The target was a DUF1826 domain-containing protein from Elioraea, or possibly a single domain of it.

Target sequence: MTSISKAPPLAVVRGTPDAFTAIHAPDTTLALWVRPPQRRIRLEAARLAARAPLTITAEEKPDRIGAELTAALPSSAPALVADAAMLARRFAAAASANRVHLRLEALASIGCPLFHADQVGLRLLVTYVGKGTEWVPEHAVDRSALGSGDNRAIVPDPRFIRRVAPFTVALFKGEAYPGNRGKGVVHRSPPADSRRPRLLLCLDEPGRF

The starting binder was a helical miniprotein of 67 residues: MTKEEYYEEALEKIKEIIKKLDIKKASNEELLELYNLFEIVANKFDENEEIADKAYELLEEFLEKQQ

Predicted structure:
């Protein structure tokens, strides 16, 4: 790895699903697909978020994800299911995988409050309602402080903490993505807000060791 | 400055940037800064849906211009 790592990891913004292609550029670690919310999806997501805590998981072929979600959901959410199924198909193609691990969570409490880089390959996150995942551009991160338990050591200037807007698809590389060791996007869960529960979709490559 | 005035000011900044910015020539940093302004406005969704909807409409218009 003598010539790689000279360029800082990049976050890129796209207005189209081209984010699923852009993420594979060698120096890109985060691709944001910025998209306007659809009213029906937003309303369905809000109803599910109000049922926090709720966790649904499935690991299936992309064309089975919709049926799995429909069977597992506590209330009808056909527009949300269609969006998740579309994202699962695009994610599977981008990851060159024939299965996708899906997690859909309604959260009223904080997840991981510490800045970290995941040991995953490719991961997709969408917050449909509520506060989105917080992330930090590489120039504002002190990686020597990762694992210290000290967010201020990791991100000395909090003005650079960014948040993924509702409905925006965040597609990112973790530490296990080929060639991405030491470059995994640094991120954390947003602050808890019990009056505004989150609905979070997470897609991962299928887990085997 | 009230919270509403703050978010209306951010919305006006988004409008001004969209009028002047050529996304095909914009740096990645400029695009991220525009997205950060959009994120600020969008986070008021639960408190003022009309303001958030206006920000999403402006963002959609901006993204269409880049097609």
């Amino acid at each position: 790895m003598t010539s790689i790592s000279k360029a800082p990891p990049l976050a890129v913004v796209r207005g189209t699903p081209d984010a699923f292609t852009a993420i594979h550029a060698p120096d890109t670690t985060l691709a944001l697909w910025v998209r306007p919310p659809q009213r029906r999806i937003r309303l369905e997501a809000a109803r599910l978020a109000a049922r926090a805590p709720l966790t649904i998981t499935a690991e299936e072929k992309p064309d089975r994800i919709g049926a799995e979600l429909t069977a597992a959901l506590p209330s009808s959410a056909p527009a949300l299911v269609a969006d998740a199924a579309m994202l699962a198909r695009r994610f599977a193609a981008a990851a060159s995988a024939n299965r996708v691990h899906l997690r859909l969570e309604a959260l009223a409490s904080i997840g991981c409050p510490l800045f970290h880089a995941d040991q995953v390959g490719l991961r997709l996150l969408v917050t449909y309602v509520g506060k989105g995942t917080e992330w930090v551009p590489e120039h504002a991160v002190d990686r020597s402080a990762l694992g210290s338990g000290d967010n201020r050591a990791i991100v000395p200037d909090p003005r650079f903490i960014r948040r993924v807007a509702p409905f925006t698809v965040a597609l990112f590389k973790g530490e296990a993505y080929p060639g991405n060791r030491g470059k995994g996007v640094v991120h954390r869960s947003p602050p808890a807000d019990s009056r505004r529960p989150r609905l979070l979709l997470c897609l991962d490559e299928p887990g085997r060791f | 400055m009230t919270k509403e005035e703050y978010y209306e000011e951010a919305l006006e900044k988004i409008k001004e940037i969209i009028k002047k910015l050529d996304i095909k020539k914009a740096s990645n940093e400029e695009l991220l800064e525009l997205y950060n302004l959009f994120e600020i406005v969008a986070n008021k969704f639960d408190e003022n849906e009309e303001i958030a909807d206006k920000a999403y409409e402006l963002l959609e218009e901006f993204l269409e211009k880049q097609q």

The site on the target spanned strands and loops, where a largely nonpolar patch (Val13, Leu32, Val34, Ala165) was accompanied by Pro36, Pro37 and the basic residues Arg42, Lys131, Arg162, Arg163 and Arg196. The binder faced it with its second and third helices. Every structure and every judgment of binding here came from computation, not measurement.

## Design 1: Leu63Lys

Leu63Lys replaced a leucine in the binder's third helix that rested against target Gly15. The mutation was predicted to weaken binding relative to the start. No reliable pose emerged, but a charged side chain was plausibly a poor substitute for a nonpolar one so close to the target backbone.

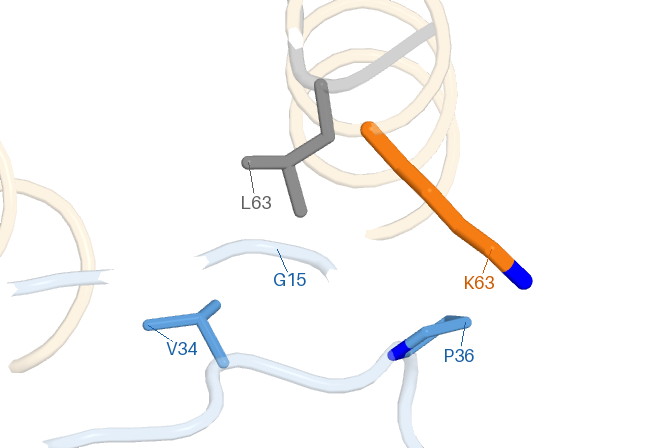
Leu63Lys near target Gly15, Val34 and Pro36, with the old side chain in gray, the new in orange and the target's residues in blue. The close-ups each come from a single predicted structure, whose polar contacts are dashed; the discussion ignores those that don't recur across predictions.

## Design 2: Tyr35Trp, Phe38Val, Gln67His

Three mutations were made to the binder: Tyr35Trp, Phe38Val and Gln67His. In the second helix, Tyr35 lay against target Leu32, Val34, Ala165 and Thr168 and hydrogen-bonded to the Ala165 backbone, while Phe38 touched Ala165. The terminal Gln67 had no steady contact. The predicted outcome was a decline, and the binder could not be placed confidently. Tryptophan may have been too bulky, although its effect was not isolated.

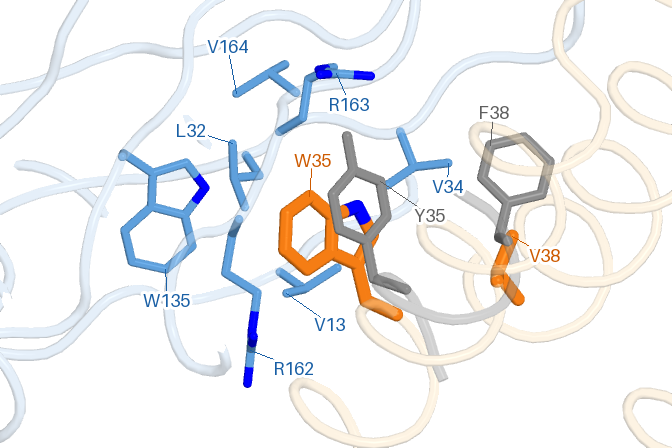
Tyr35Trp and Phe38Val, with target residues including Val13, Leu32 and Val34.

## Design 3: Asp46Glu, Leu59Tyr

Asp46Glu altered the second helix where it met target Arg196, and Leu59Tyr the third where it met target Val34. This variant was expected to bind more weakly than the start, still the best design so far. Its pose was uncertain. Tyrosine might have crowded Val34, but either mutation could have been responsible.

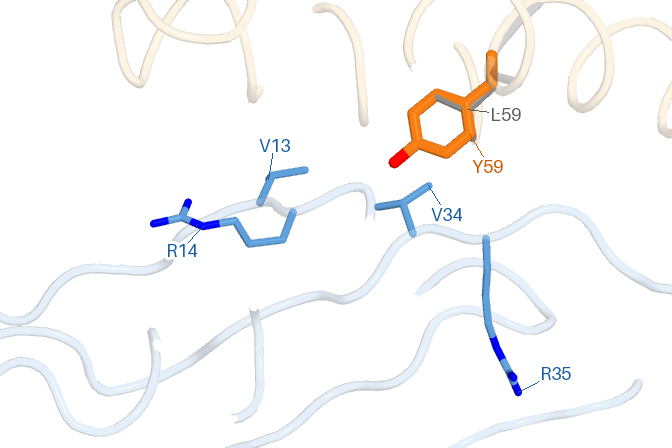
Leu59Tyr, laid onto the earlier design's pose, near target Val13, Arg14, Val34 and Arg35.

## Design 4: Phe38Leu

Phe38Leu removed the second-helix ring that touched target Ala165. It weakened modelled binding and left no dependable pose. Since leucine is also hydrophobic, the ring's size or flat shape probably mattered.

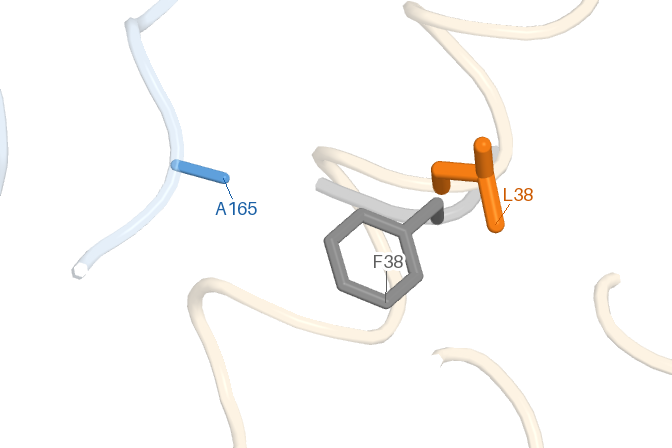
Phe38Leu beside target Ala165.

## Design 5: Leu32Gln, Glu33Asn

The binder's second helix received Leu32Gln and Glu33Asn. Its Leu32 had leaned on target Val13, whereas Glu33 had no lasting partner. The computed result was a decline, with the placement unresolved. A polar amide facing valine was a plausible cause, though the two mutations were not separated.

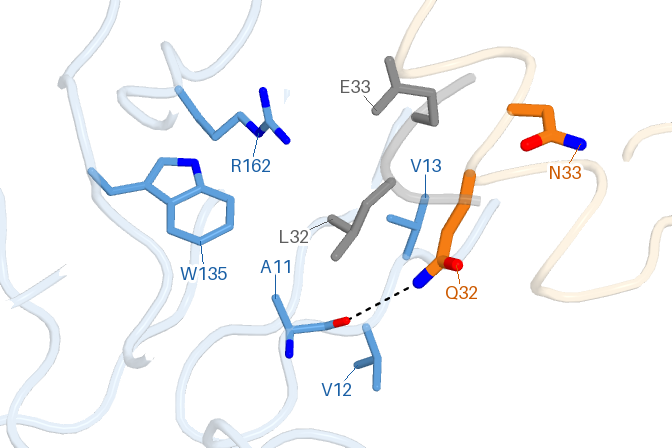
Leu32Gln and Glu33Asn near target Ala11, Val12, Val13, Trp135 and Arg162.

## Design 6: Leu31Tyr, Ala42Trp, Phe45Asp

Leu31Tyr, Ala42Trp and Phe45Asp changed second-helix residues that, respectively, contacted target Val13, grazed Pro166 and lay against Arg42. Binding was expected to be weaker than for the best design so far. Without a trustworthy pose, crowding by the new aromatic rings could not be distinguished from loss of the phenylalanine contact.

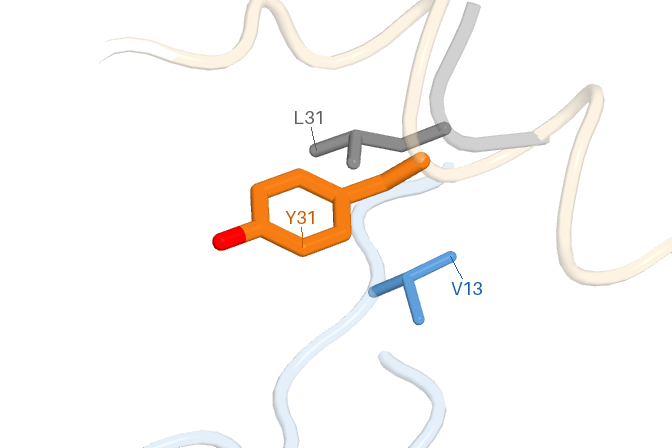
Leu31Tyr beside target Val13.

## Design 7: Leu31Phe, Leu63Ile

Leu31Phe and Leu63Ile replaced the binder leucines touching target Val13 and Gly15, respectively. Together they weakened predicted binding, and no clear pose resulted. Both preserved nonpolar character, which suggested that shape mattered at one or both positions.

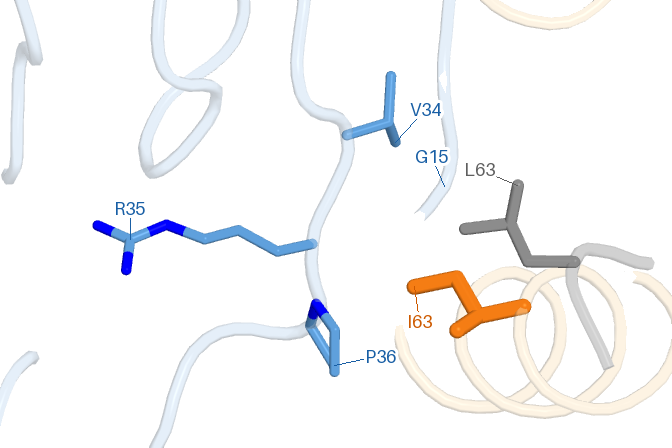
Leu63Ile near target Gly15, Val34, Arg35 and Pro36.

## Design 8: Ala10Leu, Asp46Glu, Glu60Tyr

The binder received Ala10Leu, Asp46Glu and Glu60Tyr. Ala10, in the first helix, had no steady target contact, Asp46 met target Arg196, and Glu60, in the third helix, met target Pro36. The predicted outcome was an improvement, and all three were carried forward.

The pose shifted. Glu46 formed a salt bridge with target Arg196, Tyr60 covered target Arg35 and Pro36, and Leu10 remained without a partner. Elsewhere, binder Asp53 reached target Pro37, and binder Tyr56 gained a contact with target Ala165 as Phe38 lost one. The longer acid and the broad ring may both have helped, but neither was isolated, and Asp46Glu had also been part of the decline in design 3.

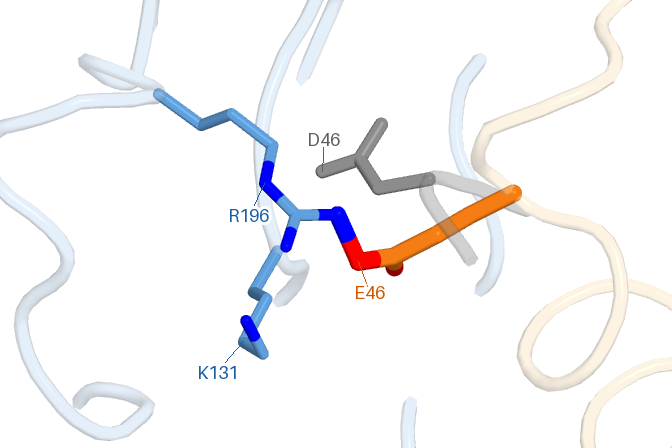
Asp46Glu near target Lys131 and Arg196, with the old binder laid onto the new pose.

## Design 9: Asn28Pro

Asn28Pro replaced a residue early in the second helix that hydrogen-bonded to the backbone of target Ala11 and touched Val12. It greatly strengthened predicted binding and was retained.

Pro28 only brushed those residues, so its own contacts did not explain the gain. Binder Phe38 now engaged target Val34 and Ala165, and Phe45 met Arg42, while other contacts lapsed, including binder Leu32 with target Val13. Proline often suits the first turn of a helix and may have steadied this one.

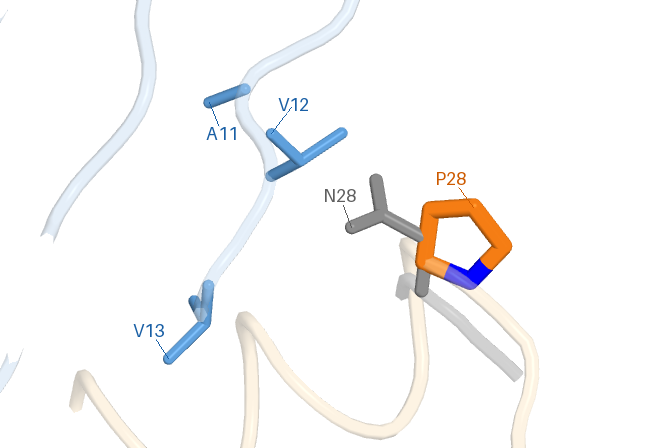
Asn28Pro near target Ala11, Val12 and Val13.

## Design 10: Glu39Ser, Leu59Lys

Glu39Ser shortened a second-helix residue lying against target Arg163 and Ala165, and Leu59Lys changed the leucine at target Val34. The variant was expected to bind far more weakly than the best design so far, and it had no reliable pose. Removing an acid beside arginine and placing a charge against valine were both plausible causes.

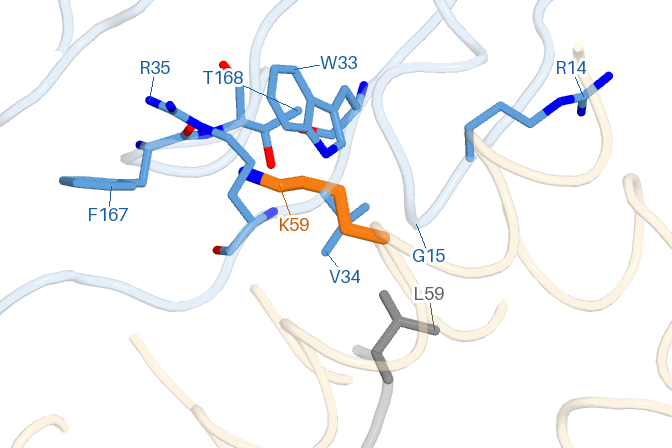
Leu59Lys, laid onto the earlier design's pose, with target residues including Trp33, Val34 and Phe167.

## Design 11: Tyr35Phe, Tyr60Met, Gln66Met

The mutations were Tyr35Phe, Tyr60Met and Gln66Met. Binder Tyr35 sat on the nonpolar patch and hydrogen-bonded to target Thr168 and the Ala165 backbone, and Tyr60 covered target Arg35 and Pro36. Gln66, in the terminal loop, touched target Arg14 and hydrogen-bonded to the backbone of Val13 and Gly15. The computed outcome was a steep decline, with no dependable placement. Losing the Tyr35 hydroxyl and Gln66 amide would remove those hydrogen bonds, a likely cost, although losing the Tyr60 ring could also have contributed.

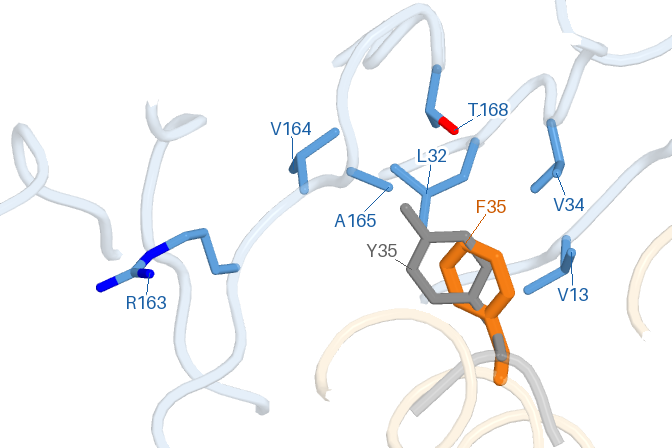
Tyr35Phe among target residues including Val34, Ala165 and Thr168.

## Design 12: Tyr35Leu, Glu46Asp

Tyr35Leu replaced the same hydrogen-bonding tyrosine, and Glu46Asp shortened the acid that touched target Arg196 and hydrogen-bonded to the Gly130 backbone. Binding was expected to be much weaker than for the best design so far.

Leu35 retained only target Val13. Asp46 still touched Arg196 but lay near the like-charged target Asp193. Binder Glu47 lost its salt bridge to Arg196, and Gln66 its contacts with Val13 and Arg14. A poorly filled patch and charge repulsion may each have played a part.

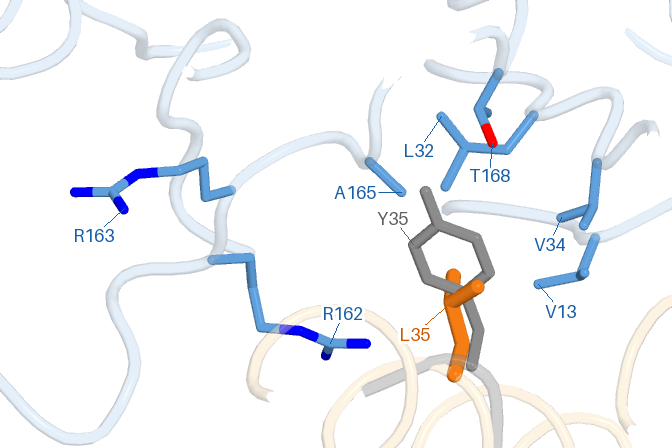
Tyr35Leu among target residues including Val13, Leu32, Val34 and Thr168.

## Design 13: Leu63Val

Leu63Val shortened a binder side chain that by now contacted target Val13, Arg14, Gly15 and Val34. It sharply weakened modelled binding. Valine kept only Val13 and Arg14, and binder Phe38 and Phe45 lost contacts, although Leu32, Tyr35 and Tyr56 gained some. Together with the lysine and isoleucine variants, this suggested a need for leucine's reach, shape and nonpolar character.

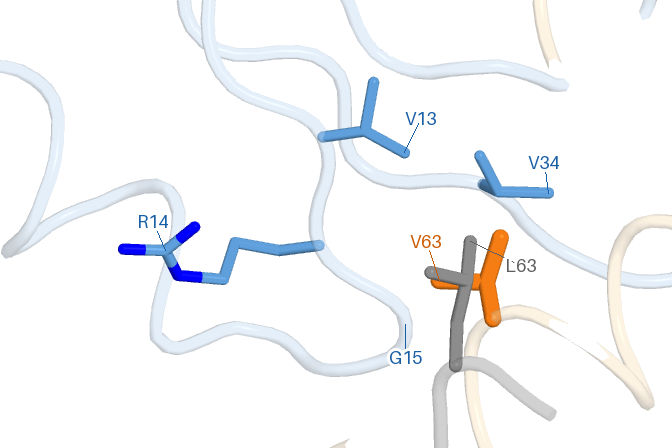
Leu63Val near target Val13, Arg14, Gly15 and Val34.

## Design 14: Lys44Asp, Glu49Pro

Two mutations were made, Lys44Asp in the second helix and Glu49Pro early in the third. Neither old residue had a steady target contact in the best design so far. The predicted outcome was a large improvement, and both were kept.

Asp44 formed a salt bridge with target Lys131. Binder Asn43 gained a backbone hydrogen bond to that lysine, and Glu39 a salt bridge and hydrogen bond to target Arg163, while Phe38 left target Val34. The charge reversal probably suited this basic region. Pro49 had no steady contact but may have helped through helix geometry, so the credit could not be divided.

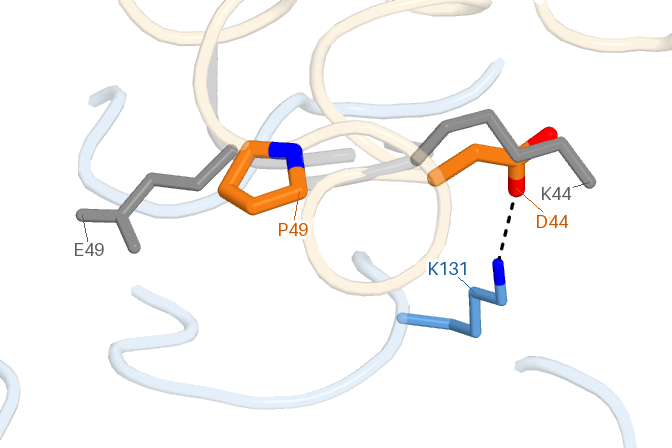
Lys44Asp and Glu49Pro, with target Lys131.

## Design 15: Glu39Gln

Glu39Gln neutralized the binder residue that lay against target Arg163 and Ala165, forming a salt bridge with the arginine and a hydrogen bond to its backbone. Binding was expected to be about on par with the best design so far, and the mutation was not kept. Gln39 preserved the packing but neither polar interaction, while binder Glu33 gained a salt bridge with target Arg162. Either that bridge compensated, or packing mattered more than charge here.

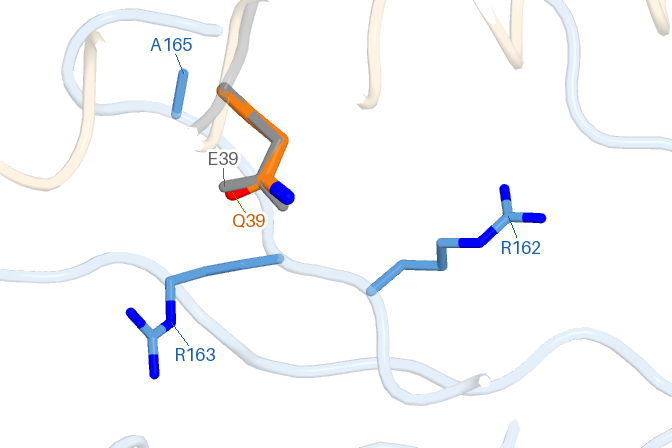
Glu39Gln near target Arg162, Arg163 and Ala165.

## The resulting binder

The best overall was design 14, which carried Ala10Leu, Asn28Pro, Lys44Asp, Asp46Glu, Glu49Pro and Glu60Tyr. Its interface was modelled with confidence, and its predicted binding was far better than the start's.

Final sequence: MTKEEYYEELLEKIKEIIKKLDIKKASPEELLELYNLFEIVANDFEENPEIADKAYELLYEFLEKQQ

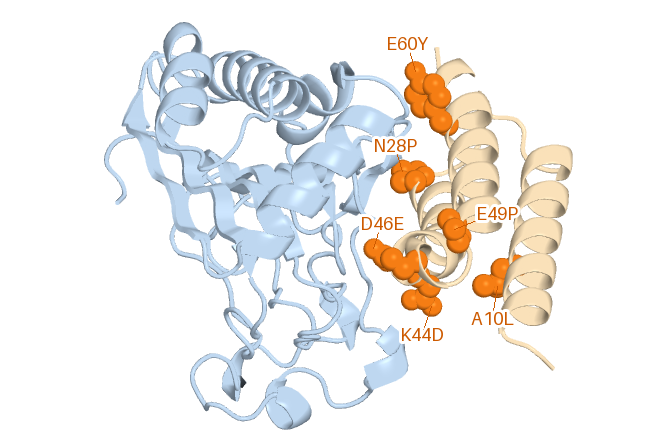
The final complex, with the target in pale blue, the binder in pale orange and side chains differing from the start as orange spheres.

The predictions favored a binder with Tyr35 on the nonpolar patch, its ring supplying packing and its hydroxyl hydrogen bonds. Around it they favored Phe38 at target Ala165 and leucines at 31, 32, 59 and 63 over target Val13 and Val34, although only Phe38 and Leu63 were tested alone. Binder Tyr60 provided a broad surface for target Arg35 and Pro36, and Gln66 an amide for the target backbone.

Toward the basic residues, the favored binder placed acids at 44, 47 and 53, opposite target Lys131, Arg196 and Arg42, while position 39 accepted glutamate or glutamine. Proline was strongly favored at binder position 28, whereas Leu10, Glu46 and Pro49 were supported only in combinations. The predictions argued against shrinking Phe38 or Leu63 and, less directly, against replacing Tyr35 or putting polar, charged or aromatic side chains in place of the interface leucines.